Designing a nanobody against a phage head-tail adaptor

How does a binder grip a surface where acidic and polar side chains lie among aromatic and aliphatic ones? Covering nonpolar groups releases water favorably, but covering a charged group is costly unless it finds a partner. That is the problem posed by this site, a stretch of strands and loops on a phage head-tail adaptor from Paracoccaceae. All structures and binding effects here are model predictions, not experimental findings.

Target sequence: MIKADFYKPTITKGDYQEDILSWAHQFSSGVKTKTVTFKDILAAQQSVSDVSLLVYCRKNPNTMAIESNWQVELAGDRYEVNGIDANPSNRAEIILYCERVTP

Starting nanobody: QVQLQESGGGLVQPGGSLRLSCAASGSIIILYDMGWYRQAPGKQREQVATINRNGKINYADSVKGRFTISRDNAKNTVYLQMNSLKPEDTAVYYCNANRLRSSGTVTESWGQGTQVTVSS

Folding the sequences together gives this model.
Amino acid sequence: MIKADFYKPTITKGDYQEDILSWAHQFSSGVKTKTVTFKDILAAQQSVSDVSLLVYCRKNPNTMAIESNWQVELAGDRYEVNGIDANPSNRAEIILYCERVTP
Amino acid sequence: QVQLQESGGGLVQPGGSLRLSCAASGSIIILYDMGWYRQAPGKQREQVATINRNGKINYADSVKGRFTISRDNAKNTVYLQMNSLKPEDTAVYYCNANRLRSSGTVTESWGQGTQVTVSS
Repeated sequence: MIKADFYKPTITKGDYQEDILSWAHQFSSGVKTKTVTFKDILAAQQSVSDVSLLVYCRKNPNTMAIESNWQVELAGDRYEVNGIDANPSNRAEIILYCERVTP
Repeated sequence: QVQLQESGGGLVQPGGSLRLSCAASGSIIILYDMGWYRQAPGKQREQVATINRNGKINYADSVKGRFTISRDNAKNTVYLQMNSLKPEDTAVYYCNANRLRSSGTVTESWGQGTQVTVSS
């Protein structure tokens, strides 16, 4: 289990009344992760360059509120949630398909 | 780059049904907002049905109650079930995959289309 911090995209006003995308912290949760490697993508015969990390969350009211384009911070890195699988085979968990965000 | 291949089009009589399939490769559909669009000769392409990455579905008014979009993440395929078909549904139907990232980067792919003809 690794501590993960979840951030929702929000629109705020800058000093000149322009729309600014900002990231509002929503909650922290313990998660499990699986790094997706290039060999894993080739073995699946899929080019999933938009996914570098799978994040496994327990279902609760907080994690069920996660949507695509949220970001998660864990282990000093930041990731964008590109896809969400409310996995029916493991009904206690959801799987986030995440891409590393570069500054 | 996600690649999309439509199938299931054809000739059908009014009141009939068809099920279109959009098989994706090169990426996984869970990462994309998926949709069906159609274009009749001499007309602009129009949205028919969409299903976004959060599972939210939208339909054009002209097809509500008759068409159903769905997706199967395990088969990496999106479907359009078309019931109670009318001659005005005659068009080439296109599958679309798109995603706007928070960075502003847009990724979009189209299939080659499949012809649907509703005629007696």

Numbering is sequential along each chain, with no antibody scheme. Every mutation is in the nanobody, and each round is compared with the reference, the best design so far, beginning with the starting sequence.

Round 1. Should G26I+I30T+S102K go into affinity maturation? Prediction: no, it seems to undermine binding severely. In the reference, CDR1's G26 makes a backbone hydrogen bond to target Q46, and I30 rests against target I84, D85 and Y97. CDR3's S102 lies against target W23 and hydrogen-bonds to E80. The variant cannot be placed reliably. Lost glycine flexibility, less nonpolar surface or a long lysine replacing serine could each be responsible.

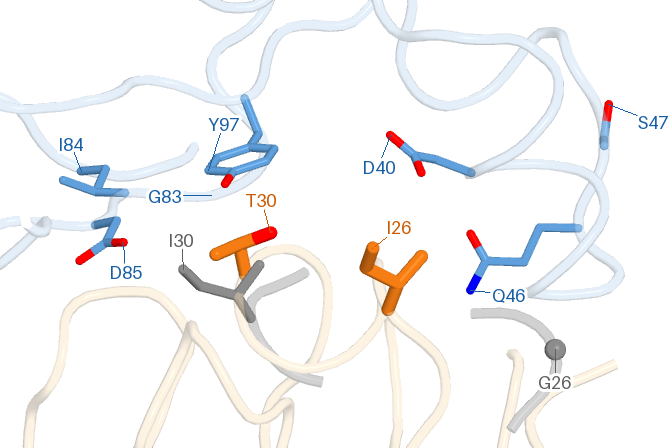
I30T and G26I near target Q46, I84, D85 and Y97, with old side chains gray, new ones orange and target residues blue. These views use one predicted model apiece and draw its polar contacts as dashes; some don't hold up in repeat predictions, and the text doesn't count them.

Round 2. Does L31I+R53L+R99H tend to improve binding or spoil it? Prediction: it tends to spoil it. CDR1's L31 normally touches target V51 and N82. CDR2's R53 lies along target S68 and hydrogen-bonds to N69 and the N82 backbone, while CDR3's R99 forms a salt bridge with target D50. The variant adopts a different pose in which none of the replacements holds a lasting contact. Leucine cannot hydrogen-bond through its side chain, and histidine is short and mostly neutral, which may contribute.

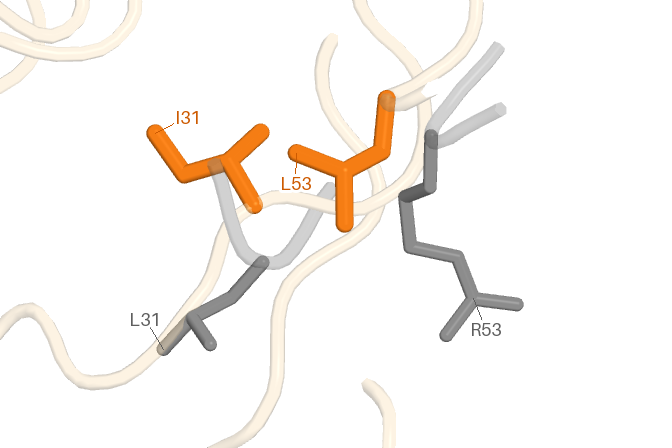
L31I and R53L, with the earlier binder overlaid on the new pose and no target residue close enough to draw.

Round 3. Does the G26P+R53N variant bind less well than the reference? Prediction: yes, far less well. No dependable pose emerges. Proline constrains the CDR1 backbone beside target Q46, and asparagine, though polar, probably lacks arginine's reach toward target N69 and N82.

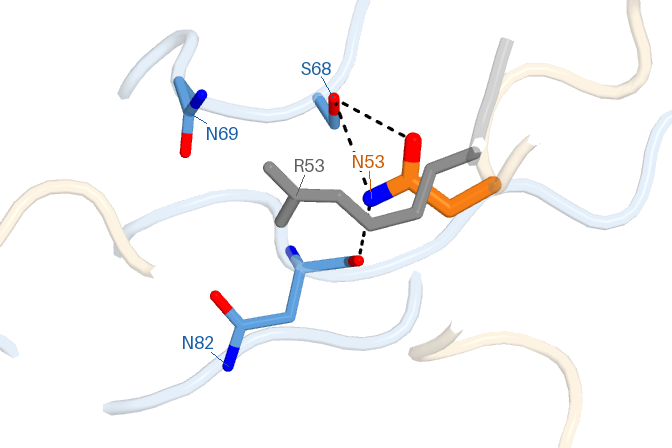
R53N beside target S68, N69 and N82.

Round 4. Would L31A+R99K+T107E bind more weakly or more strongly? Prediction: much more weakly, most likely. Alanine removes most of the side chain facing target V51, and lysine offers target D50 a positive charge without arginine's broad hydrogen-bonding group. CDR3's T107 has no lasting target contact to lose. The variant's placement is too uncertain to separate these effects.

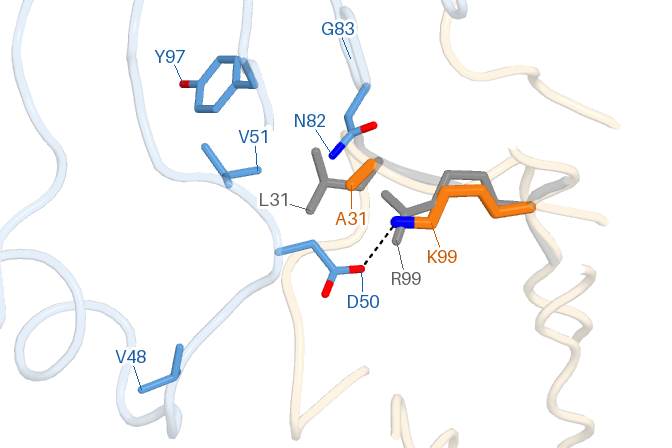
L31A and R99K near target D50, V51 and N82.

Round 5. How is binding affected by L31M? Prediction: negatively. Methionine keeps leucine's contacts with target V51 and N82 and also reaches D50, so the contacts alone do not explain the loss. Touching more of the target is no guarantee of a better fit.

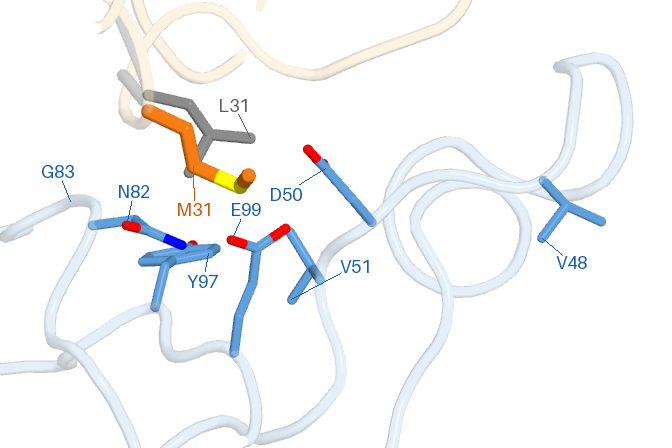
L31M among target D50, V51 and N82.

Round 6. Would you expect I30L to destabilize the complex? Prediction: no, the complex is likely stabilized. Leucine keeps target D85 and Y97 as neighbors and touches G83 in place of I84. Elsewhere, binder S27 gains a hydrogen bond to the target S47 backbone, and binder R99 settles against target N82. Moving the side chain's branch one carbon outward probably suits this strand surface, where glycine leaves room. This variant becomes the reference.

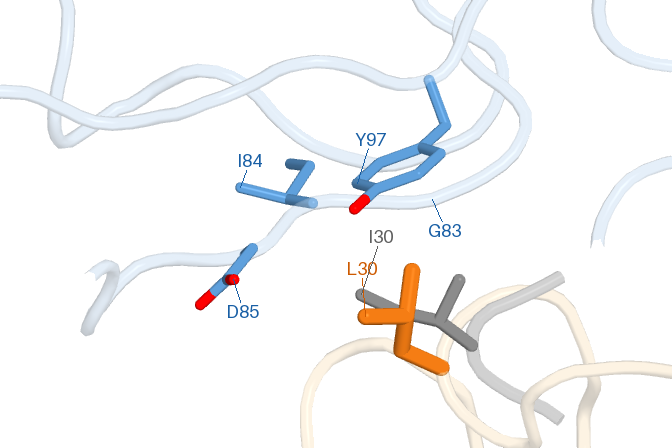
I30L against target G83, I84, D85 and Y97.

Round 7. Should L31M+N54E+L100T go into affinity maturation? Prediction: yes, it seems to boost binding. M31 keeps target V51, N82 and Y97 but gives up V48, which L31 touches in the current reference. In CDR2, E54 stays against target E67 and restores hydrogen bonds to S68 that N54 makes in the starting design but lacks after round 6. In CDR3, T100 preserves a backbone hydrogen bond to target N69. Binder G26 and S27 lose their bonds to target S47.

The S68 bonds are a plausible source of the gain, but no mutation can be credited alone. L31M is unfavorable in round 5, so it may depend on its new surroundings or simply be outweighed. All three mutations carry forward.

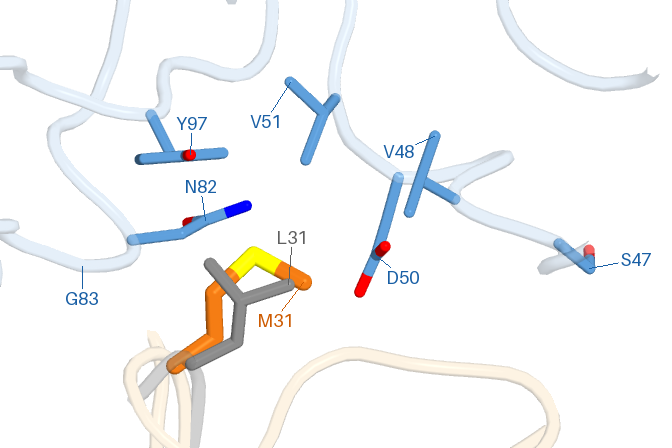
L31M near target V48, V51, N82 and Y97.

Round 8. Does I28K+G55N tend to improve binding or spoil it? Prediction: it tends to improve it. In CDR1, K28 retains isoleucine's contact with target Y97, as lysine's hydrocarbon stem allows, but loses V48. CDR2 position 55 has no persistent target contact before or after. These contacts do not account for the gain, although extra positive charge might suit an acidic site. Both mutations join the reference.

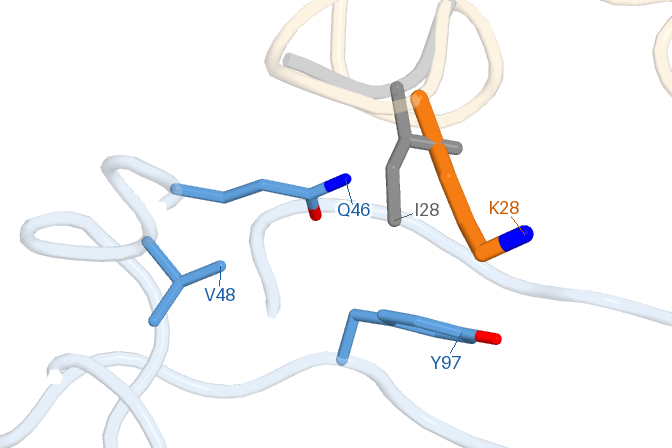
I28K near target Q46, V48 and Y97.

Round 9. Does the L30M+S102K variant bind less well than the reference? Prediction: yes, by a wide margin. Binder L30 now covers target G83, I84, D85 and Y97, while S102 lies against target W23 and hydrogen-bonds to Q71 and E80. The variant has no trustworthy pose. Lysine might seem a natural partner for E80, but it may be too long for the space serine occupies, and methionine's share of the loss is unknown.

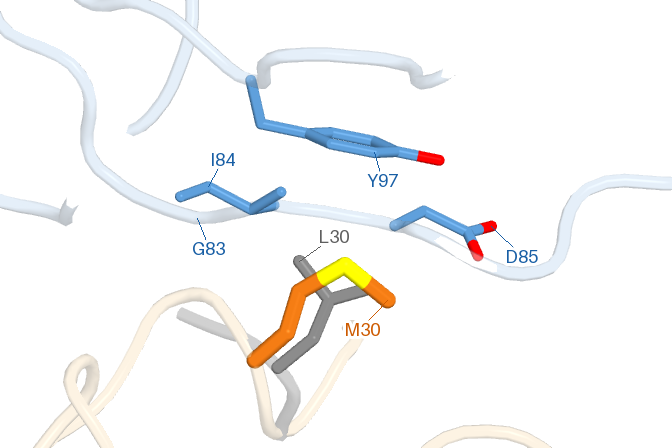
L30M beside target G83, I84, D85 and Y97.

Round 10. Would R53Y bind more weakly or more strongly? Prediction: much more weakly, most likely. This mutation alone leaves the nanobody without a reliable placement. A rigid, neutral ring probably cannot reproduce arginine's hydrogen bonds to target N69 and the N82 backbone. The need for a long, flexible donor would also fit the results with leucine and asparagine.

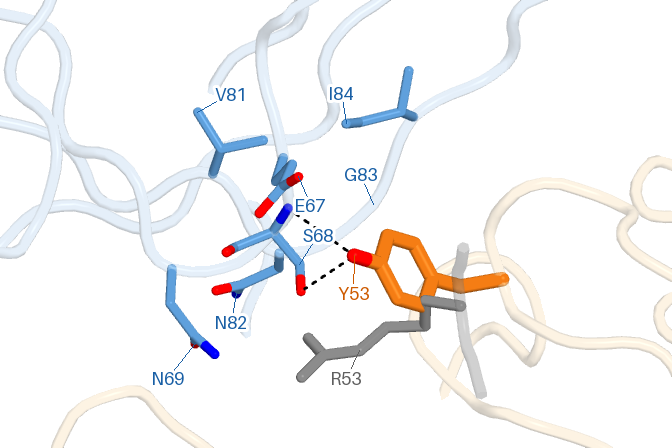
R53Y near target S68, N69 and N82.

Round 11. How is binding affected by M31L+R99Q+R101K? Prediction: very negatively. L31 touches the same target residues as methionine. Q99 loses the salt bridge to target D50 and only grazes N82. In CDR3, K101 keeps arginine's pairing with target E99 and adds D50. Binder L30 also loses target I84, and S102 its bond to target Q71. Supplying D50 with a charge from another position apparently does not make up for these losses.

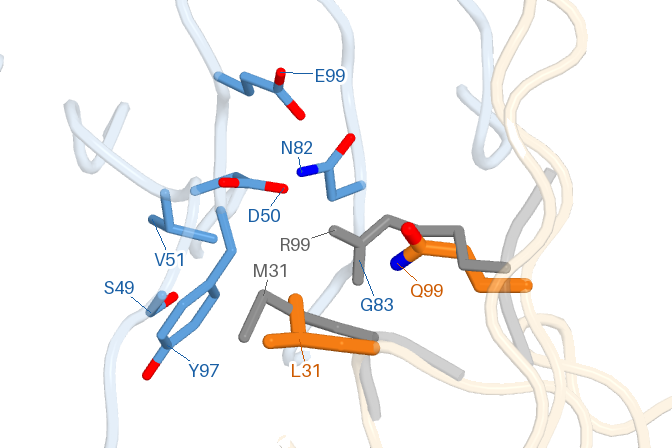
M31L and R99Q near target D50, V51, N82 and Y97.

Round 12. Would you expect L30I+M31L+R99K to destabilize the complex? Prediction: yes, it is likely much less stable. I30 loses target G83, L31 keeps methionine's partners, and K99 holds the salt bridge to target D50 but leaves N82. Binder S27 gains a hydrogen bond to D50. The G83 and N82 contacts are those that arrive in round 6, suggesting that close fit along this strand matters as well as charge.

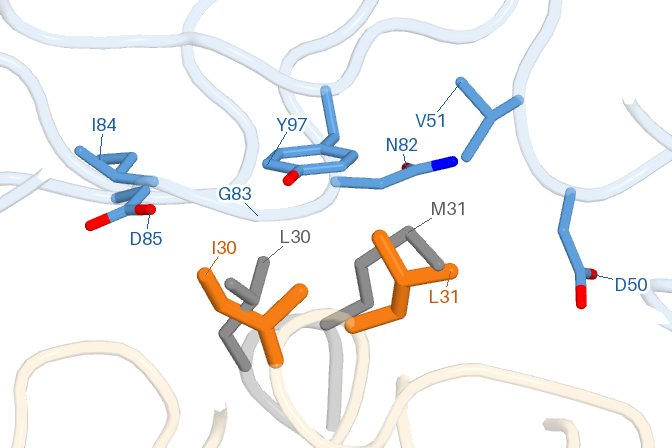
L30I and M31L near target V51, N82, G83 and Y97.

Round 13. Should L30F+M31L+S102H go into affinity maturation? Prediction: no, it seems to undermine binding badly. No credible pose is found. Alongside the return to leucine at 31, rings replace smaller side chains facing target G83 and W23, so crowding is a possible cause.

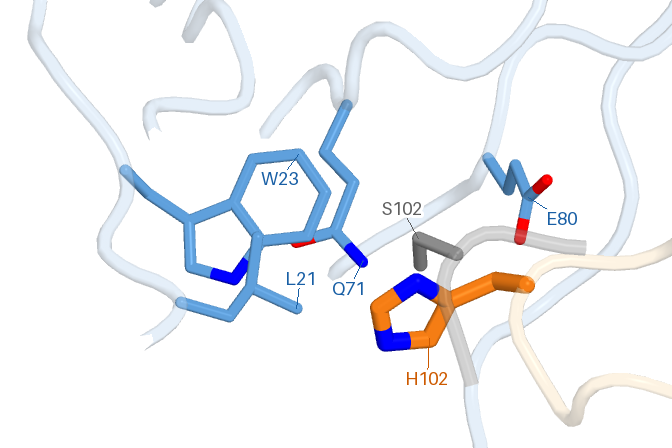
S102H among target L21, W23, Q71 and E80.

Round 14. Does Y32W+R99S tend to improve binding or spoil it? Prediction: it tends to spoil it greatly. CDR1's Y32 only brushes target D50, and tryptophan adds bulk there, while serine has neither the charge nor the length for R99's salt bridge. The pose is unresolved, and either mutation could be responsible.

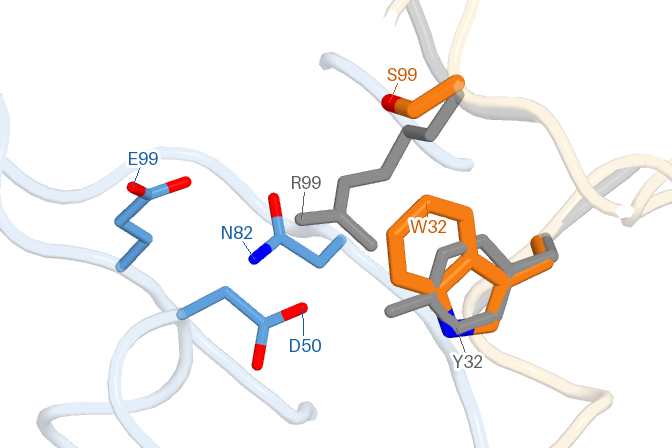
R99S and Y32W overlaid on the reference pose, near target D50, N82 and E99.

Round 15. Does the L30Y+R53S+S102E variant bind less well than the reference? Prediction: yes, far less well. Its placement is uncertain, but each mutation has a plausible cost. Tyrosine enlarges the residue over target G83, serine shortens the reach toward target N69 and N82, and glutamate brings negative charge toward target E80.

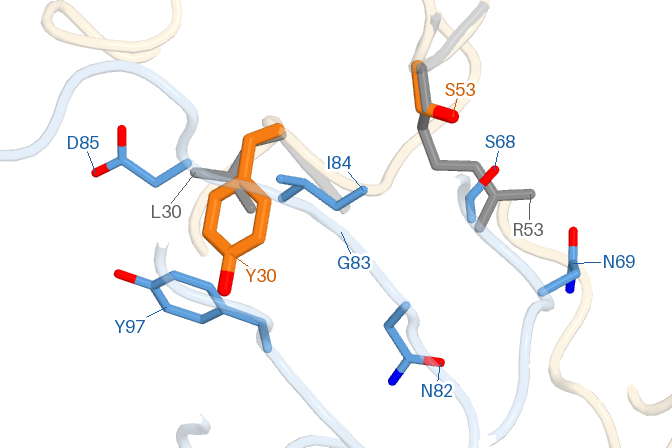
L30Y and R53S overlaid on the reference pose, near target S68, N69, N82, G83 and Y97.

Round 16. Would L30M+R101Y bind more weakly or more strongly? Prediction: much more weakly, most likely. Tyrosine cannot form R101's salt bridge with target E99, and methionine lacks L30's branched shape. With no reliable pose and no test of either mutation alone, the cause remains open.

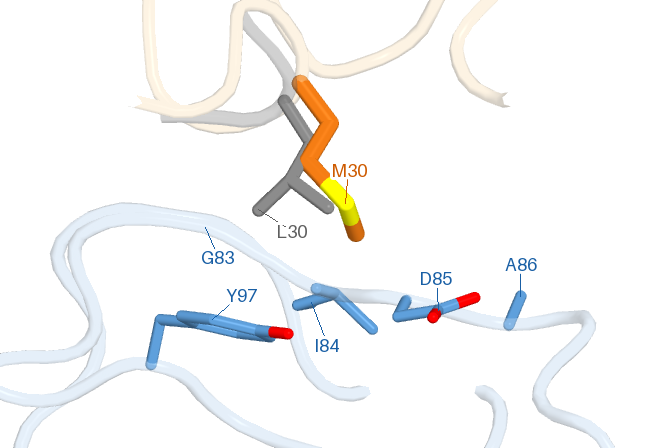
L30M overlaid on the reference pose, near target G83, I84, D85 and Y97.

The best design overall is the round 8 reference, carrying I28K+I30L+L31M+N54E+G55N+L100T. It is predicted to bind far better than the starting nanobody, and its interface is modelled with confidence.

Final nanobody: QVQLQESGGGLVQPGGSLRLSCAASGSKILMYDMGWYRQAPGKQREQVATINRENKINYADSVKGRFTISRDNAKNTVYLQMNSLKPEDTAVYYCNANRTRSSGTVTESWGQGTQVTVSS

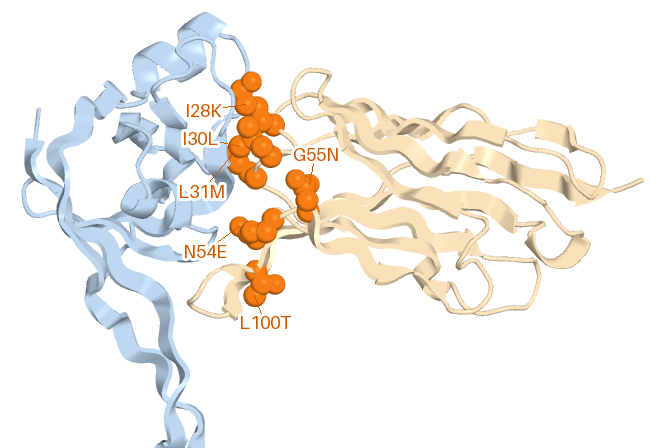
The final complex, with the target pale blue, the binder pale orange and side chains that differ from the start shown as orange spheres.

What does this target want from a binder? The predictions favor a fitted nonpolar patch in CDR1, with leucine at 30 over target G83, I84, D85 and Y97. Beside it, M31 covers target V51, N82 and Y97, and K28 meets Y97, though both are supported only in combination with other mutations. In CDR2, they favor arginine at 53 for target N69 and the N82 backbone, with a hydrogen-bonding side chain such as glutamate at 54 for target S68.

In CDR3, the favored pattern is arginine at 99 for target D50, arginine at 101 for target E99, a backbone bond from 100 to target N69, and a small serine at 102 beside target W23, Q71 and E80. The predictions argue against replacing these arginines, even with lysine at 99 or 101, against aromatic rings at 30, and against large or charged residues at 102. Of these warnings, only the one for R53 rests on a mutation tested alone.